# A minibinder at the surface of a DUF6916 protein

The target is a DUF6916 domain-containing protein from Gammaproteobacteria: MYPMPSYALLSEAVGQSFHLWLSPEQVLPVELLGVEEGIAMTPRHHCYHAHFVLPPQCSLPQDVYRLGPPGEEGWALLLTPGQPVEDGRHVLQAVFHTDRPA

The starting design is a 64-residue minibinder with three helices: QNYSLRELKEFLQQAVQDLLAEKGPGEPKVKEIVKKAQRLLLDPEADKEEIKDLIEEIYDYIAQ

Co-folded model of the target and the binder:
């Protein structure tokens, strides 16, 4: 599995396009809208949320999807619908849970 | 510590991500657990104890 991205790497990628696989042959382009810190289960871990906005008139249910930067293997993520943006485009949220650097 | 339903759902999402990373999304047991998690995450009145039990089940399975 492709390594999970750090909070810093995702934060630097805000505004960039990512690929969400609808099938092995079909990719949906999504945009990283923002990243925010969450509350981790333990102090040794870091929890952060990424919000991906879908193209107009697209919606997807909560499910496990493969998602990552264009041309990369990506990550298996449980994506959950969130509040749509002001123009009505739908949002999917991912939760990341990684070890804090020493 | 006494966590809110929102906090417990966030912890469940973290546990599911650990499960997916450790075992992969394709295993039948993983799919079964993820289905339970999906139901709880979508339920605004989910039972906190059921969420705690599922988190424990996830980490028990990862440890096998």

The structures and the effects on binding described here all come from computation, so they are plausible estimates rather than measurements.

The site consists of target strands bearing V64, A76, L77, L78, V95 and H97, flanked by target loops bearing I39, M41 and Q62. Target residues are always marked as such; all others belong to the binder.

Helix 1 makes most of the starting contacts. V16 and L20 rest on nonpolar strand residues, E10, Q14 and Q17 hydrogen-bond to the target backbone, and D18 bonds to target H97. Helix 2 meets target Q62 through Q38 and L42, while Y59 of helix 3 lies against target M41. Each variant is made from the running best and compared with it.

## Helix 1 and its neighbours

The first variant combines D to H at position 18, Q to H at position 38 and I to M at position 55, and it ranks worse. H18 still lies against target H97 but lacks the aspartate's hydrogen bond, and Q14 loses touch with that same histidine. On helix 2, H38 adds a hydrogen bond to target Q62, and on helix 3, M55 reaches target M41, which the isoleucine only grazed. Added contacts evidently do not guarantee a better design, though no single substitution can be blamed. The starting design remains the running best.

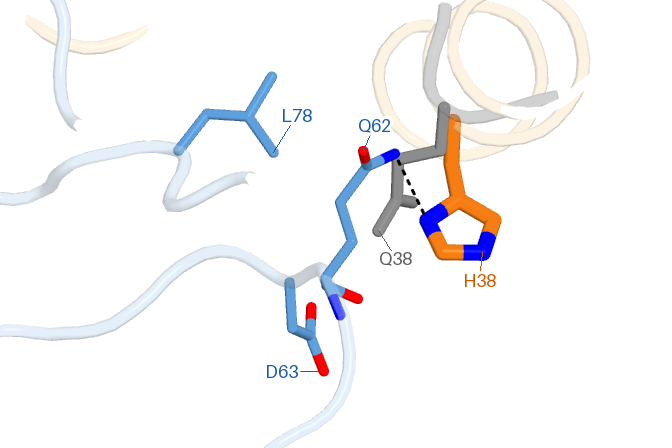
Q to H at position 38, with the old side chain in gray, the new one in orange, and target Q62, D63 and L78 in blue. The close-ups each come from a single predicted structure, whose polar contacts are dashed; a bond that most other predictions lack is treated as absent in the text.

With L to Y at position 20, predicted binding is far weaker. The helix 1 leucine sits against target V64 and L77, a natural match of aliphatic side chains. The tyrosine variant cannot be placed on the target with confidence, so there are no new contacts to interpret. Perhaps a rigid ring with a polar tip is too large for this spot. L20 stays.

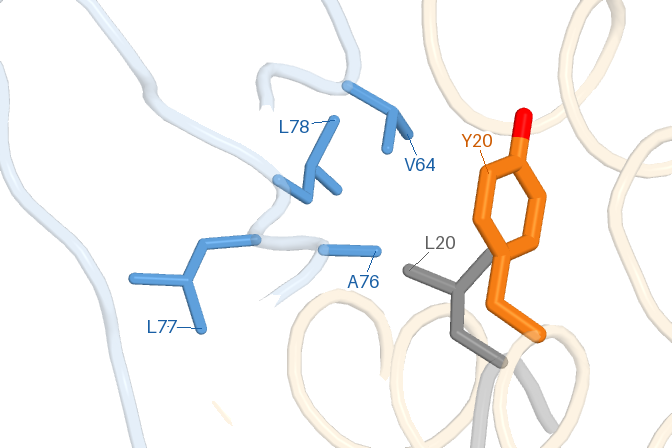
L to Y at position 20, near target V64, A76, L77 and L78.

Next come Q to K at position 13 and Q to A at position 14, which together outperform the starting design in silico. K13 keeps the contact with target V95 and extends to target T80, plausibly using the long hydrocarbon stem of lysine. A14 gives up the glutamine's hydrogen bonds to the backbone of target I39 and M41, retaining only the contact with target H97. E10 also loses its bond to target I39, while A21 gains target M4.

A small residue at position 14 may let helix 1 settle differently against the strands, but the two substitutions are not tested separately. Both enter the running best.

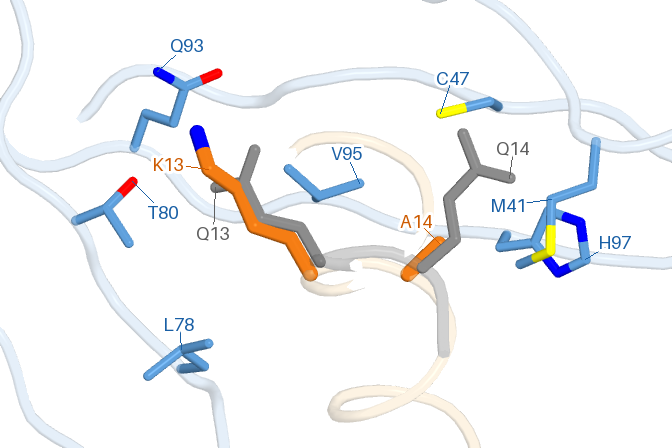
Q to K at position 13 and Q to A at position 14, among target residues including M41, T80, V95 and H97.

Pairing V to Y at position 16 with P to L at position 25 has a strongly negative predicted effect. Y16 keeps target L78 and adds target V64. In the loop after helix 1, L25 also meets target V64, whereas the proline rested on target A76. Meanwhile L20 loses target L77, and A21 loses target M4. The larger side chains may crowd the patch that L20 occupies, and removing proline may loosen the loop. Neither is kept.

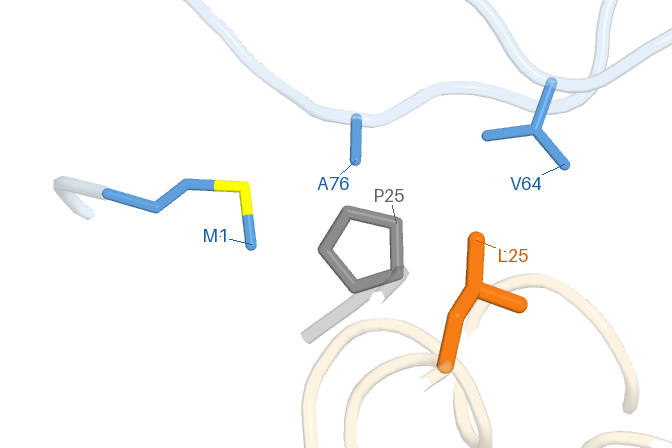
P to L at position 25, with target M1, V64 and A76.

The variant with D to N at position 18 and L to G at position 20 ranks far worse. N18 bonds to the backbone of target H97 instead of its side chain. G20 abandons target V64 and L77 and merely brushes target Y2, and new helix 2 contacts with target Q62 do not compensate. Glycine removes nonpolar surface and tends to destabilize helices, which offers a likely explanation, although its effect is not isolated. The running best is unchanged.

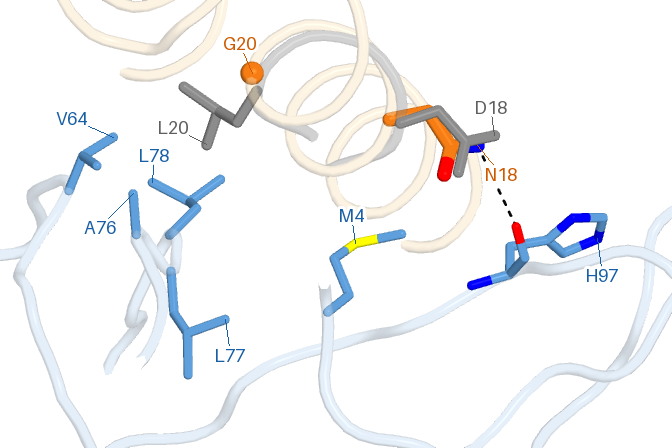
D to N at position 18 and L to G at position 20, beside target residues including V64, L77 and H97.

## Around target Q62, H97 and M41

On its own, Q to M at position 38 is expected to enhance affinity. In the running best, this helix 2 glutamine only skims target Q62, D63 and L78. Methionine settles against all three, its backbone hydrogen-bonds to target Q62, and L41 gains contact with that residue too. A flexible, nonpolar side chain probably suits the target leucine and the carbon portions of its polar neighbours better than an amide does. M38 is carried forward.

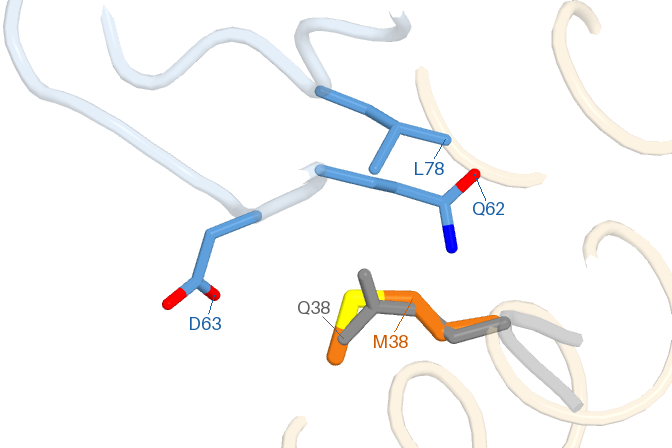
Q to M at position 38, facing target Q62, D63 and L78.

Changing D to S at position 18 leaves predicted binding about the same. By now the aspartate makes only marginal contact with target H97, and serine forms a hydrogen bond to that residue's backbone. The bond brings no evident benefit, perhaps because it replaces similar bonds to water. The running best keeps D18.

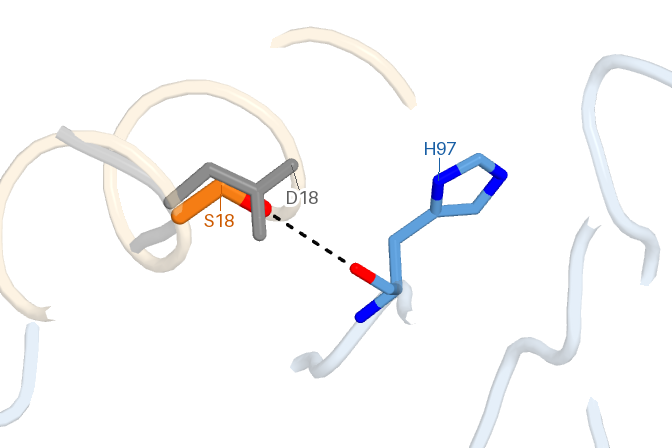
D to S at position 18, next to target H97.

When R to Y at position 6 accompanies D to S at position 18, the predicted effect is neutral. Position 6, early in helix 1, has no consistent target contact with either side chain. S18 this time only grazes target H97, as the aspartate does, suggesting that its hydrogen bond is not dependable. P25 picks up target Y2, but the variant is not adopted.

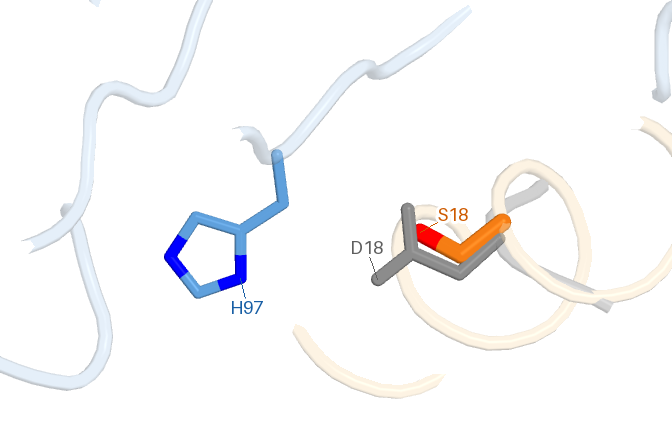
D to S at position 18, shown with target H97.

A variant carrying Y to F at position 3 ranks level with the running best. The tyrosine, in the binder's opening loop, lightly touches target M41, and without the hydroxyl there is no lasting contact. So faint an interaction appears to contribute little here. Y3 stays.

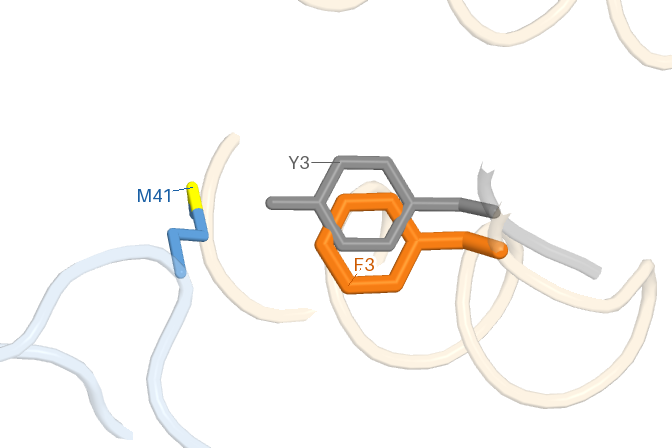
Y to F at position 3, with target M41.

## The target strands and the binder's periphery

Together, Q to N at position 1, A to E at position 14 and Q to N at position 17 underperform in silico. Position 1 has no stable target contact before or after. E14 adds target V95 to the contact with target H97, but puts a larger, charged group beside a nonpolar side chain. Q17 bonds to the backbone of target A76 and L78, whereas N17 bonds to that of target L78 and V95 and no longer touches target F96. L20 gains target A76, and A21 loses a backbone bond with target Y2.

Partly burying the glutamate could be costly, but this variant cannot separate that from the change at position 17. All three substitutions are set aside.

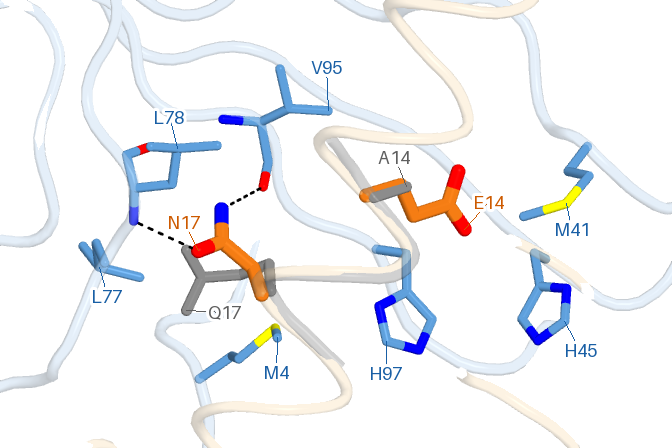
A to E at position 14 and Q to N at position 17, among target residues including L77, L78, V95 and H97.

Substituting E to Q at position 49 makes no appreciable difference to predicted binding. This helix 3 position has no regular contact with the target in either form, which probably explains why removing its charge matters so little. E49 is retained.

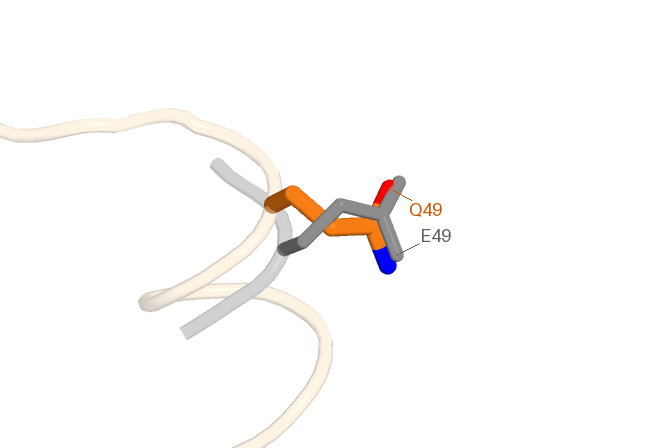
E to Q at position 49, with no target residue near enough to draw.

The combination of E to Y at position 22, K to W at position 23 and G to Y at position 24 is expected to reduce affinity. These residues span the end of helix 1 and the start of the loop. The rings find no new partners: position 22 still rests on target M1, and the other two still only brush target Y2. P25, however, loses target A76. Replacing glycine and adding bulk may distort the turn, and the variant is dropped.

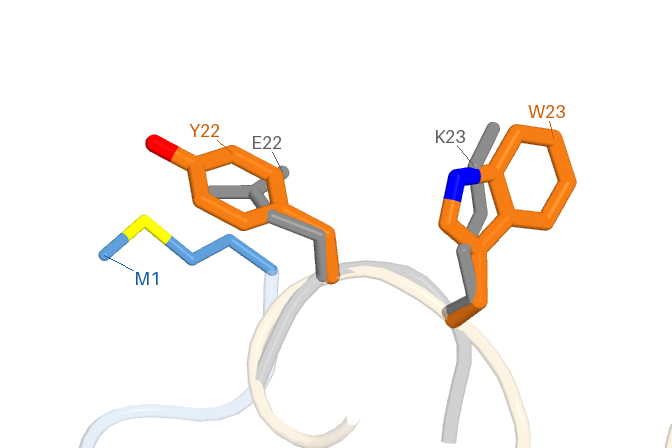
E to Y at position 22 and K to W at position 23, near target M1.

For V to I at position 16, the predicted effect is negative. Both side chains lie against target L78, so the contacts do not explain the result. Taken with the earlier tyrosine variant, it may mean that there is little spare room here. V16 stays.

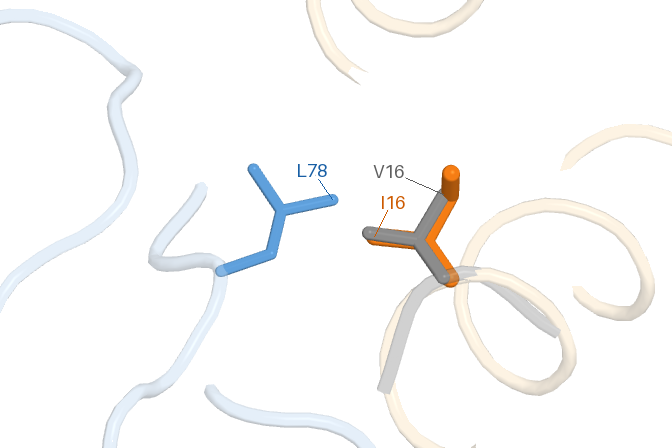
V to I at position 16, against target L78.

Replacing Q with L at position 17 weakens predicted binding. The glutamine hydrogen-bonds to the backbone of target A76 and L78 while touching target L77, V95 and F96. Leucine's side chain cannot form such bonds, and it contacts only target M4 and F96. A14 and D18 gain interactions with target H97, but A21 loses target Y2 and M4, and L41 loses target Q62. Despite the nonpolar surroundings, the target backbone here seems to need a polar partner. The leucine is not kept.

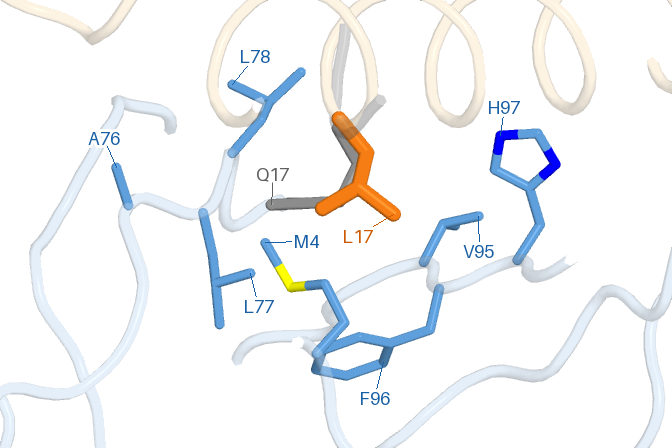
Q to L at position 17, surrounded by target residues including M4, A76, L78 and F96.

With Q to N at position 17, D to S at position 18 and E to R at position 32, the design ranks better. The shorter amide of N17 keeps the bond to the backbone of target L78 and exchanges the one to target A76 for one to target V95, while still touching target L77 and F96. A14 gains target V95 and F96, and L20 gains target A76, although A21 loses its backbone bond with target Y2. S18 only skims target M4 and H97, and position 32 on helix 2 remains without a consistent contact.

Asparagine may draw helix 1 closer to the strands, which alanine at position 14 could accommodate better than the glutamate in the earlier N17 variant. This remains an inference, since neither N17 nor R32 is tested alone. All three substitutions join the running best.

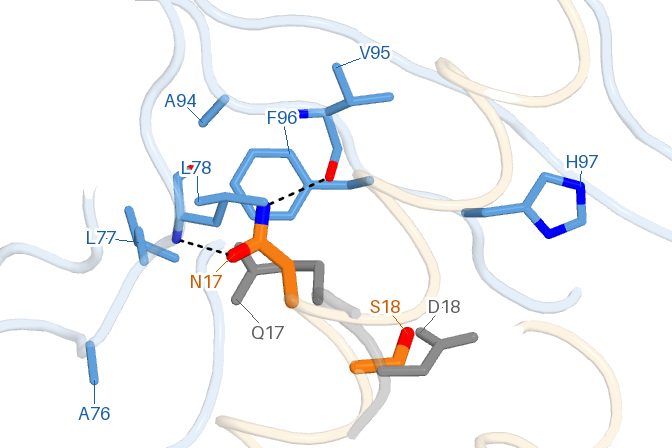
Q to N at position 17 and D to S at position 18, over target residues including A76, L77, L78, V95, F96 and H97.

A variant combining L to Q at position 20, M to L at position 38 and Y to Q at position 59 underperforms in silico. Q20 keeps target V64 and A76 and bonds to the latter's backbone, but loses target L77. L38 holds target Q62 and L78 but loses target D63. Q59 scarcely reaches target M41, where the tyrosine rested. Elsewhere F11 loses target A40, while K13 gains target L78 and a hydrogen bond to target T80. The new bonds apparently fail to offset poorer packing, though each substitution's share is unknown. None is carried forward.

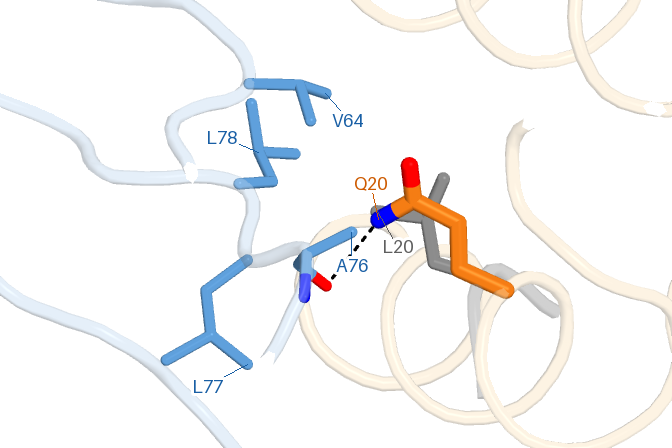
L to Q at position 20, with target V64, A76, L77 and L78.

## The whole interface

The best design overall carries K13, A14, N17, S18, R32 and M38: QNYSLRELKEFLKAAVNSLLAEKGPGEPKVKRIVKKAMRLLLDPEADKEEIKDLIEEIYDYIAQ

It ranks far better than the starting design, and its interface is predicted with confidence.

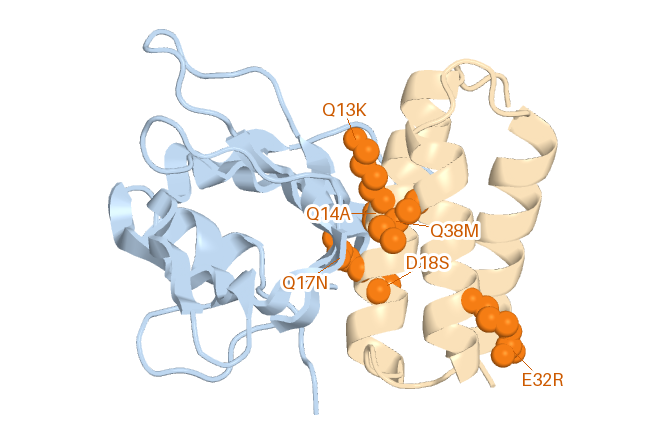
The final complex, with the target in pale blue, the binder in pale orange, and side chains that differ from the start as orange spheres.

The predictions favor a helix lying along the target strands, with an amide at position 17 to hydrogen-bond to their backbone. The best combination has asparagine there, a small alanine at 14 against target V95, F96 and H97, and lysine at 13 across target T80 and V95. Nonpolar residues of the right size flank the amide: valine at 16 on target L78, and leucine at 20 on target V64, A76 and L77.

On helix 2, the predictions favor methionine at 38, the only gain traced to a single substitution, with L41 and L42 alongside it on target Q62. F11 and Y59 cover target M41, Y3 bonds to its backbone, and P25 rests on target Y2 and A76. The substitutions tried at positions 3, 6 and 49 make little predicted difference, as does serine at 18.

The predictions argue against tyrosine at 20, isoleucine at 16 and leucine at 17. With less certainty, because the substitutions come in groups, they also disfavor glycine or glutamine at 20, tyrosine at 16, glutamate at 14, and bulky replacements in the turn at positions 22 to 25.